Designing a minibinder for a cytochrome bc1 iron-sulfur subunit

The target was the iron-sulfur subunit of ubiquinol-cytochrome c reductase from Alphaproteobacteria. Its binding site combined strands and loops, with nonpolar side chains set among charged groups and exposed backbone. All structures and binding effects described here were computed, not measured.

Target sequence: MSETESKEPSRRDFIYVATAAAGTITTAAAIWPLIDQMNPSADVQALSSIEVDVADVEPGSQITIKWLGKPVFIRRRTEEEIQAARAVDLETLPDPLSDNKNKPNTDASDENRTLDEAGEWLVMVGVCTHLGCVPLAEAGDFNGWFCPCHGSHYDTAGRIRKGPAPKNLIVPKAEFIEDLIIKLG

Starting binder, 69 residues: GEFTYKEYFEENPEEYEAQNSFMQNLIRNVEEEGDYTFTDEDGDTYEFSEEQFEAMYEQYQQMQEEYQQ

Modelled complex:
């Protein structure tokens, strides 16, 4: 729901960082303005969705992308991470809901957290549900994400297990539209 | 989507300061005590493996590099 306000760079340091990053995302930057012009006012859905190529994401790796002004984690989980998440007794979870925009009103079982049936692809808004810090991957008592601001520990399905955060990391609306292309939004 | 930690933390400076404080204290503790068991200023205790500390440190360094330039 949250409408994201845009921010403009205000310092010389932003210019240098933006220039250095341009070589890595040149194709996406060139295409995005054209898409925006083609659908400027008629369909907010087109402005709020993006397509992400995940072909280079290996098992055990995570990428972070920008969507609606927030970081979104796309993680390709290892078999060990999947099995750890699926072994959790749901009755022990502080937040028993999937918190998955694709499957509203479902429980927090691991099967209800990922995009694919095998459980490899976990997509989550990478913002701690306590106060909004960015959780660190591959850390904490449950080997998932650890938020260093106030000590929230999330498991390998991104579910809150310990600490002050009240909810699981939110799974946004997302789906595979091709074998290795995820539509987010 | 081009995400940078600088862009996010400029909108969320209190979150940057909290993360920075935690990580700087943890790093100092590892350097001084040589282990990964850490008690923060609020009295909460954490036990990190070496592998977890290395992963956290790498991610923190990336955030610092992006925020500072």
């Amino acid at each position: 729901m949250s409408e994201t306000e845009s921010k403009e760079p205000s310092r010389r340091d932003f210019i240098y960082v933006a220039t250095a990053a341009a070589g890595t995302i040149t194709t996406a930057a060139a295409i995005w303005p054209l898409i925006d012009q083609m659908n400027p006012s008629a369909d907010v859905q087109a402005l709020s969705s993006i397509e992400v190529d995940v072909a280079d994401v290996e098992p055990g790796s995570q990428i972070t992308i920008k969507w609606l002004g927030k970081p979104v984690f796309i993680r390709r989980r290892t078999e060990e991470e999947i099995q750890a998440a699926r072994a959790v007794d749901l009755e022990t979870l502080p937040d028993p809901l999937s918190d998955n925009k694709n499957k509203p009103n479902t429980d927090a079982s691991d099967e209800n957290r990922t995009l694919d049936e095998a459980g490899e692809w976990l997509v989550m808004v990478g913002v701690c549900t306590h106060l909004g810090c960015v959780p660190l991957a591959e850390a904490g008592d449950f080997n998932g994400w650890f938020c260093p601001c106030h000590g929230s520990h999330y498991d390998t399905a991104g579910r809150i297990r310990k600490g002050p955060a009240p909810k699981n990391l939110i799974v946004p609306k997302a789906e595979f539209i091709e074998d290795l292309i995820i539509k987010l939004g | 989507g081009e995400f940078t930690y600088k862009e996010y933390f400029e909108e969320n400076p209190e979150e940057y300061e909290a993360q920075n404080s935690f990580m700087q204290n943890l790093i100092r503790n590892v350097e001084e005590e040589g282990d990964y068991t850490f008690t923060d200023e609020d009295g909460d205790t954490y036990e990190f493996s070496e592998e977890q500390f290395e992963a956290m440190y790498e991610q923190y360094q990336q955030m610092q590099e992006e925020y500072q330039q």

Near the binder's N-terminus, F3 lay against target T64, I65, K66, K70 and P71, while E7 formed a salt bridge with target K66. The second helix met target G132, C133, F146, P148 and C149, and the third ran from target V134 toward N143. Each variant was made from, and compared with, the baseline, meaning the best design so far.

The first variant, Q19->W, M23->I and A55->E, was predicted to weaken binding greatly and had no reliable pose. In the second helix, Q19 had rested on target P148, whereas the other two residues only grazed the target. A bulky tryptophan may not have fitted, though its effect could not be separated from the others.

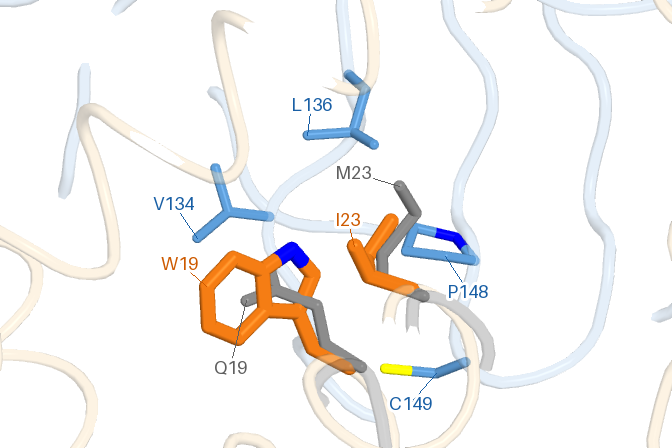
Q19->W and M23->I overlaid on the baseline pose near target L136 and P148, with old side chains gray, new ones orange and target residues blue. Here and below, any dashes link polar atoms that lie close in one sampled model; a bond that most other predictions lack is treated as absent in the text.

With F3->E, F22->L, Q68->R and Q69->E, predicted affinity decreased sharply. The pose shifted: E3 only brushed target K66, and binder T4 took over part of the phenylalanine's patch. L22 met target C149 instead of F146 and P148, and the C-terminal mutations made no lasting contact. Losing two aromatic rings from largely nonpolar surfaces was the likely cost.

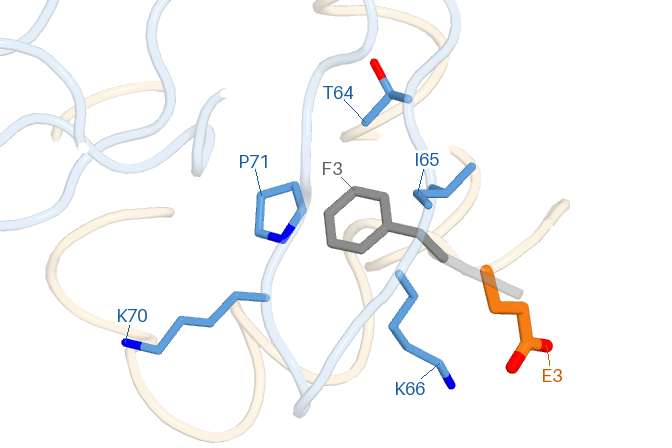
F3->E beside target T64, I65, K66, K70 and P71.

A variant carrying F3->M, E7->D, E47->L and E66->Y was far less likely to bind, by the model, and could not be placed with confidence. Flexible methionine may have replaced the flat F3 ring poorly. Aspartate kept the charge that had paired with target K66, and binder E47 and E66 had made little or no contact.

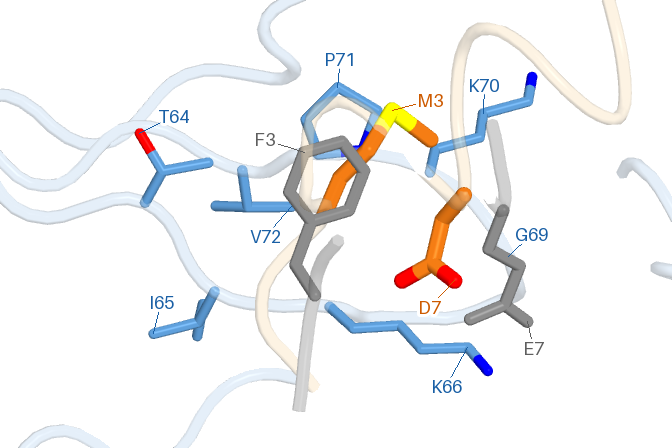
F3->M and E7->D overlaid on the baseline pose near target K66 and P71.

Together, Q19->H, F22->Y and Q52->M were predicted to diminish binding severely, leaving the pose uncertain. Q52, in the third helix, had hydrogen-bonded to target N143 and the G140 backbone, which a methionine side chain could hardly reproduce. The other mutations altered the packing partners of target P148.

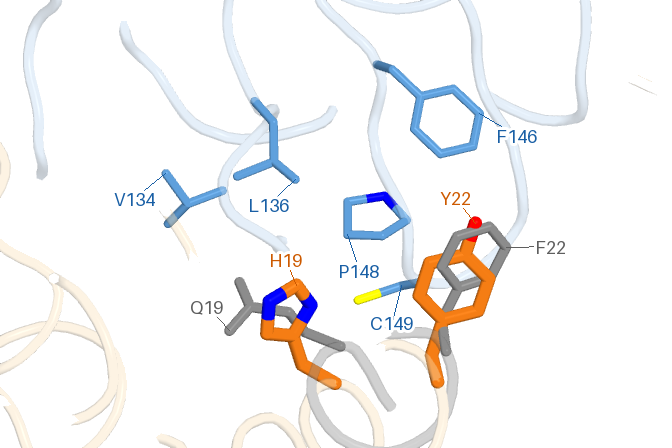
F22->Y and Q19->H overlaid on the baseline pose near target F146 and P148.

Predicted affinity fell steeply with E7->Q, E15->F, M56->F and Q59->Y, and no dependable pose emerged. This set removed the charge facing target K66 and put rings at three contact positions. Rigid rings may have crowded target L136, which the flexible M56 and Q59 had both touched.

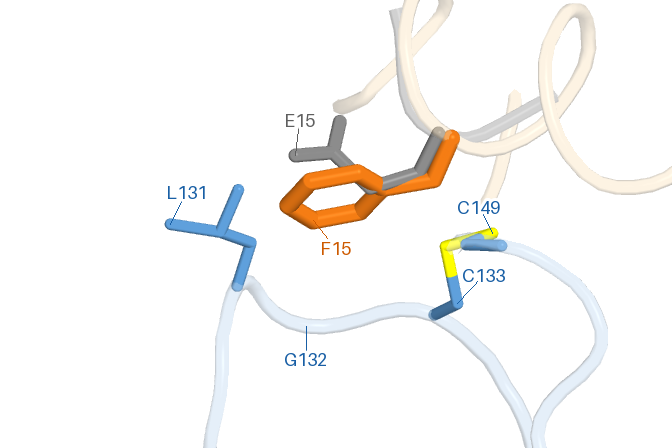
E15->F overlaid on the baseline pose near target G132 and C133.

The combination E11->Q, E15->L, Y46->E and Q52->Y was predicted to weaken binding drastically. No pose could be trusted. Y46, on the binder's second strand, had covered target F146 and G151, probably a poor setting for a carboxylate, and the hydrogen-bonding amide of Q52 was gone too.

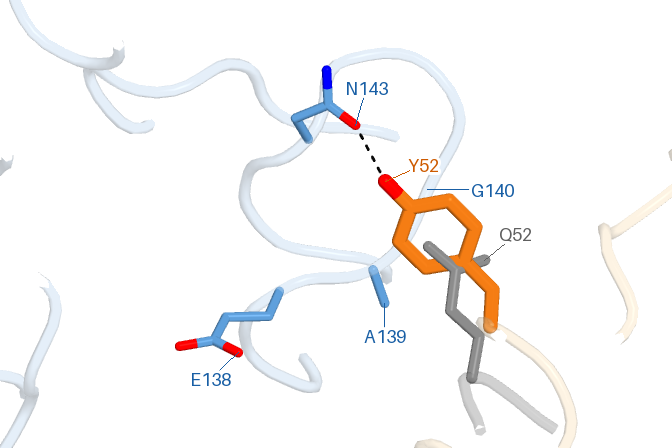
Q52->Y beside target A139, G140 and N143.

E2->R, F3->L, M56->L and Q69->K made the binder much less likely to bind, by the model, with no settled pose. Leucine kept both core contacts nonpolar but changed their shape, perhaps reaching less of the surface around target P71 and F146. R2 also brought positive charge near target K66.

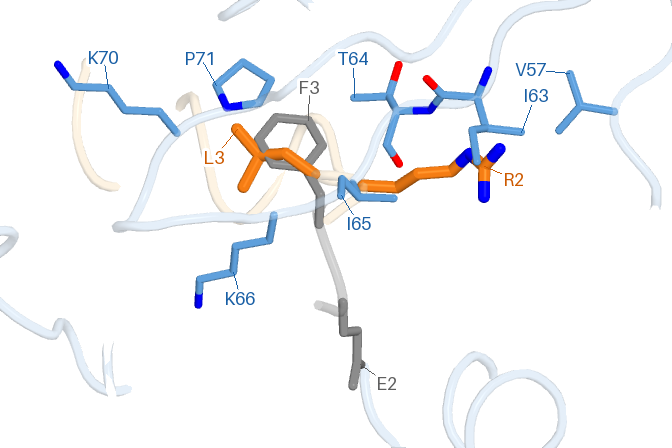
F3->L and E2->R overlaid on the baseline pose near target I65, K66 and P71.

For F3->Y, E7->M, E15->K and M63->R, predicted affinity decreased greatly and the pose was again unresolved. Methionine could not keep the salt bridge to target K66, and arginine put a charge where M63 had touched nonpolar target V134 and L136. Either might have contributed, as might the other two mutations.

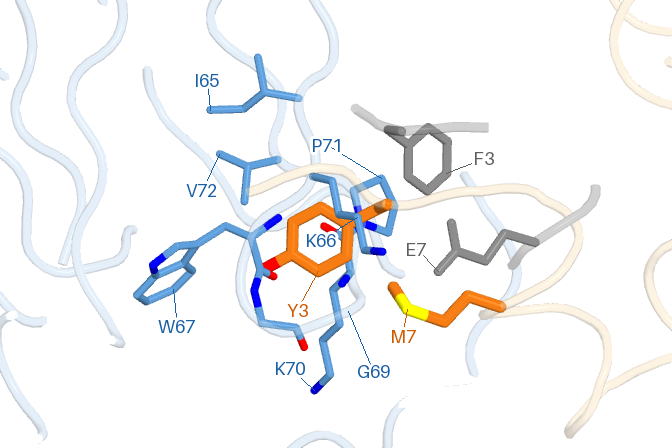
F3->Y and E7->M overlaid on the baseline pose near target K66 and P71.

Introducing F3->W, E7->D, E15->I and Q68->N left predicted affinity about the same. W3 covered the old patch except target K70, D7 kept the salt bridge, and I15 still lay on target G132 and C133. Binder Y5 and Q19 gained contacts with target V134, while Y8 lost target P71. These substitutions apparently preserved the necessary chemistry, but the baseline was retained.

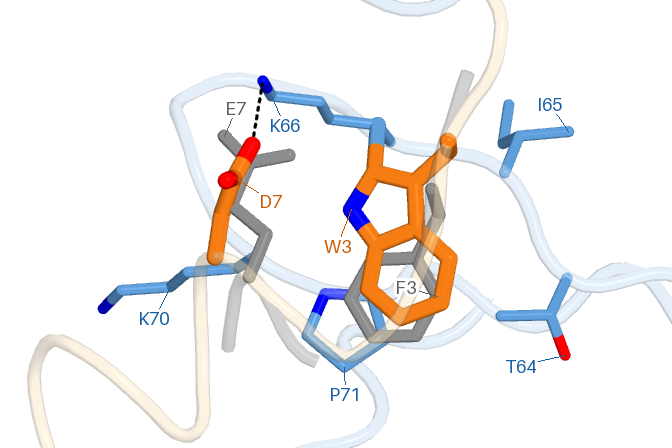
F3->W and E7->D beside target T64, I65, K66 and P71.

The mutations F48->I, M63->A and Q68->F were predicted to diminish binding greatly, and the model could not position the binder reliably. F48, in a loop, had joined binder F22, Y46 and M56 around target F146. Losing its ring may have loosened that cluster, while A63 offered less surface to target V134 and L136.

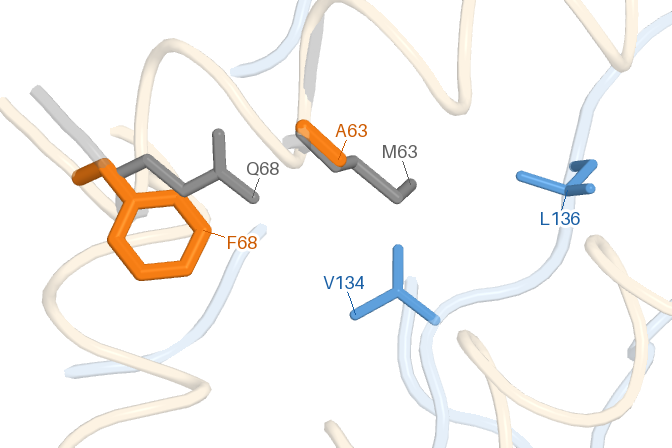
M63->A and Q68->F overlaid on the baseline pose near target V134 and L136.

A large drop in predicted affinity followed K6->A, E7->P, A18->G and F22->M, with no credible pose. Proline and glycine both tend to destabilize helices, here the first and second. The variant also gave up the charge paired with target K66 and the ring against target F146 and P148.

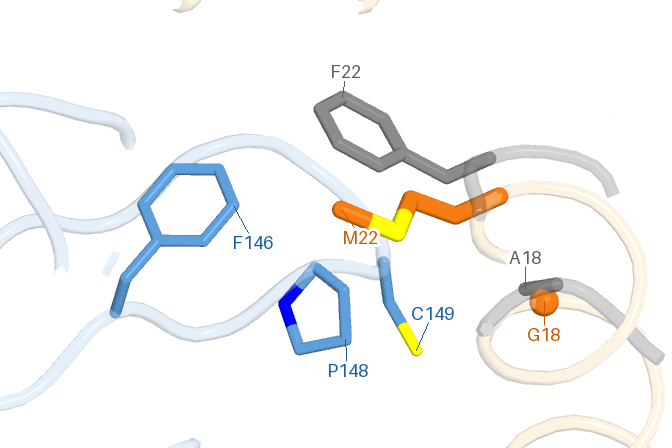
F22->M and A18->G beside target F146, P148 and C149.

With F3->I, E10->D, A18->F and Q52->A, the binder was far less likely to bind, by the model, and its placement was unclear. The F3 ring and Q52 amide were both removed. Phenylalanine may also have been too rigid for the space where A18 had met target C149.

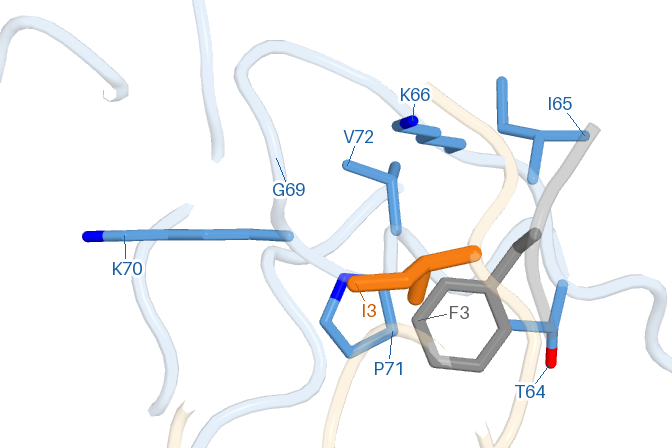
F3->I overlaid on the baseline pose near target I65, K66 and P71.

E7->Y, Y8->S and Q19->Y were predicted to weaken binding markedly, again without a reliable pose. In the first helix, Y8 had lain on target P71 and V134 while hydrogen-bonding to the G132 backbone. Serine was probably too short to do both, and the neighboring salt bridge was removed as well.

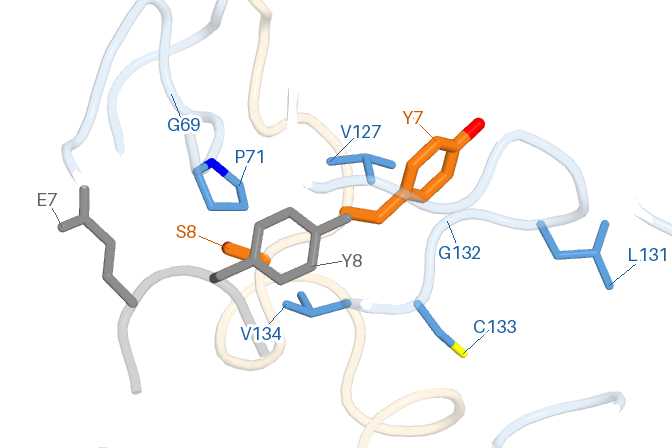
Y8->S and E7->Y overlaid on the baseline pose near target P71, G132 and V134.

The set F9->Y, E15->L, A18->M and Y46->H was predicted to strengthen binding and became the baseline. Y9 kept its packing on target V134 and added a hydrogen bond to that residue's backbone. L15 extended its contacts to target L131, and M18 reached beyond target C149 to H150. H46 still covered target F146 and G151 but also hydrogen-bonded to H153. Binder Y5 gained target V134, while M63 lost its contacts. Each mutation added an interaction without surrendering the old ones, which plausibly explained the gain, though none could be credited alone.

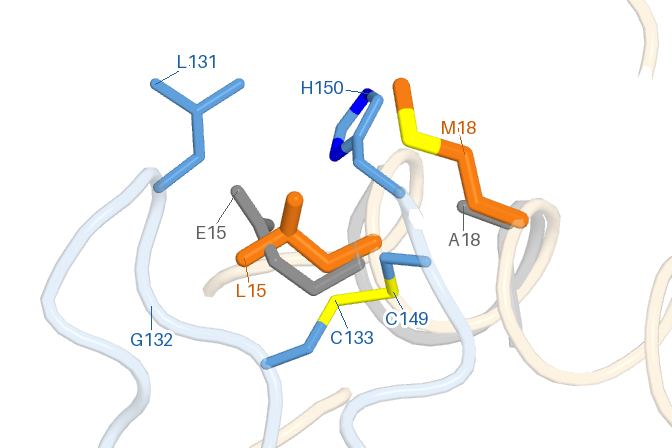
E15->L and A18->M beside target L131, G132, C133, C149 and H150.

Predicted affinity increased with N12->R, N20->S and A55->N, and all three were carried into a new baseline. A55 had only skimmed target A137 and E138, whereas N55 packed against E138 and hydrogen-bonded to its backbone. Binder Q52 also gained packing on target G140. Because R12 and S20 made no lasting contact, the new amide was the likeliest contributor, although it was not tested alone.

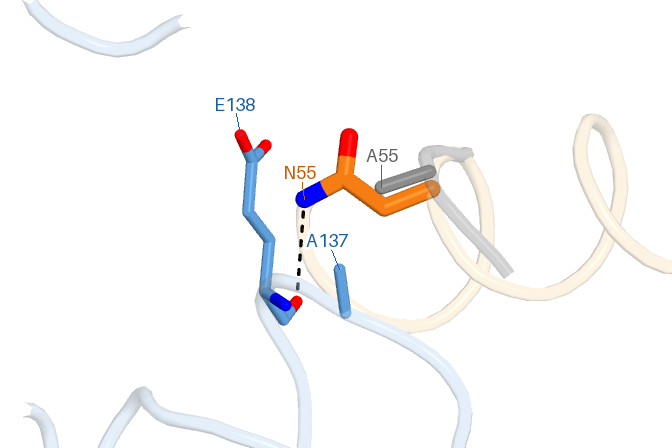
A55->N beside target A137 and E138.

L15->Y, F22->Y and N55->A were predicted to diminish binding, so the baseline stood. Y15 kept its packing and added a hydrogen bond to the target L131 backbone, Y22 stayed on target F146 and P148, and H46 gained packing on target H153. A55, however, lost the hydrogen bond to target E138. That loss, or the cost of burying new hydroxyls, may have outweighed the additions.

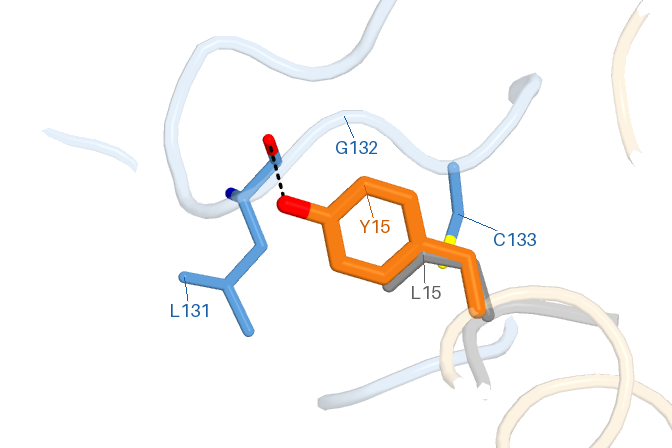
L15->Y beside target L131, G132 and C133.

The variant M18->D, Q19->K and F48->L was much less likely to bind, by the model. In a shifted pose, D18 hydrogen-bonded to target H150 and K19 to the target V134 backbone. L48 lost contact altogether, and H46 left target F146 and G151 for D141. Although binder F38 moved onto target F146, the new contacts apparently did not compensate for disrupting the original cluster.

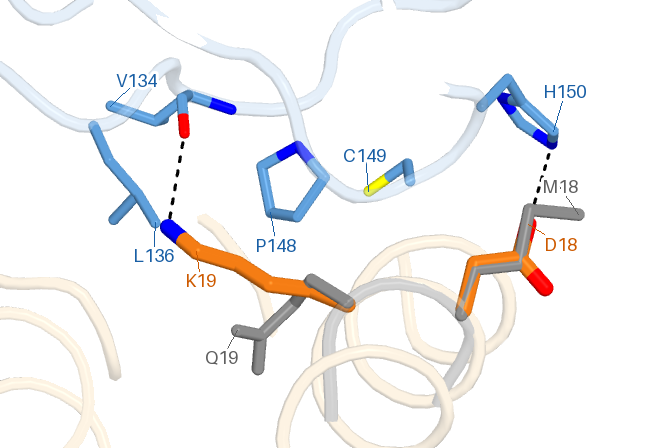
Q19->K and M18->D near target V134, P148, C149 and H150, with the old binder overlaid on the new pose.

The best design overall carried F9->Y, N12->R, E15->L, A18->M, N20->S, Y46->H and A55->N. It had a confidently modelled interface and was predicted to bind far more strongly than the starting binder.

Final sequence: GEFTYKEYYEERPELYEMQSSFMQNLIRNVEEEGDYTFTDEDGDTHEFSEEQFENMYEQYQQMQEEYQQ

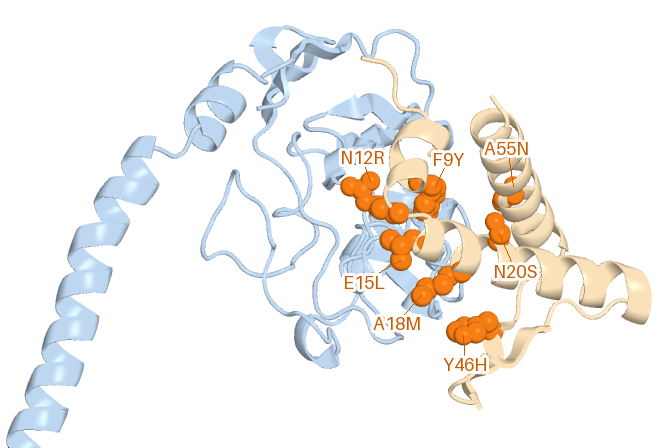
The final complex, with the target pale blue, the binder pale orange and side chains that differ from the start as orange spheres.

For this target, the predictions favored an aromatic ring at binder position 3, phenylalanine or tryptophan, on the patch around target I65 and P71, and an acid at position 7 for target K66. They favored tyrosines at 8 and 9, combining packing with backbone hydrogen bonds at target G132 and V134, and aliphatic side chains at 15 and 18, leucine and methionine, along target L131 to C133, C149 and H150. Target F146 was best surrounded by binder F22, H46, F48 and M56, with Q19 on nearby P148. Amides at binder 52, 55 and 59 suited the exposed backbone from target A137 to G140.

The predictions disfavored variants that removed the rings at binder 3, 8, 22 or 48, the charge at 7 or the amides at 52, 55 and 59, or that put large rings at 19 or helix-breaking residues in the helices. Since mutations always came in groups, these were patterns rather than isolated effects. Added contacts were favored when the existing packing and hydrogen bonds largely survived.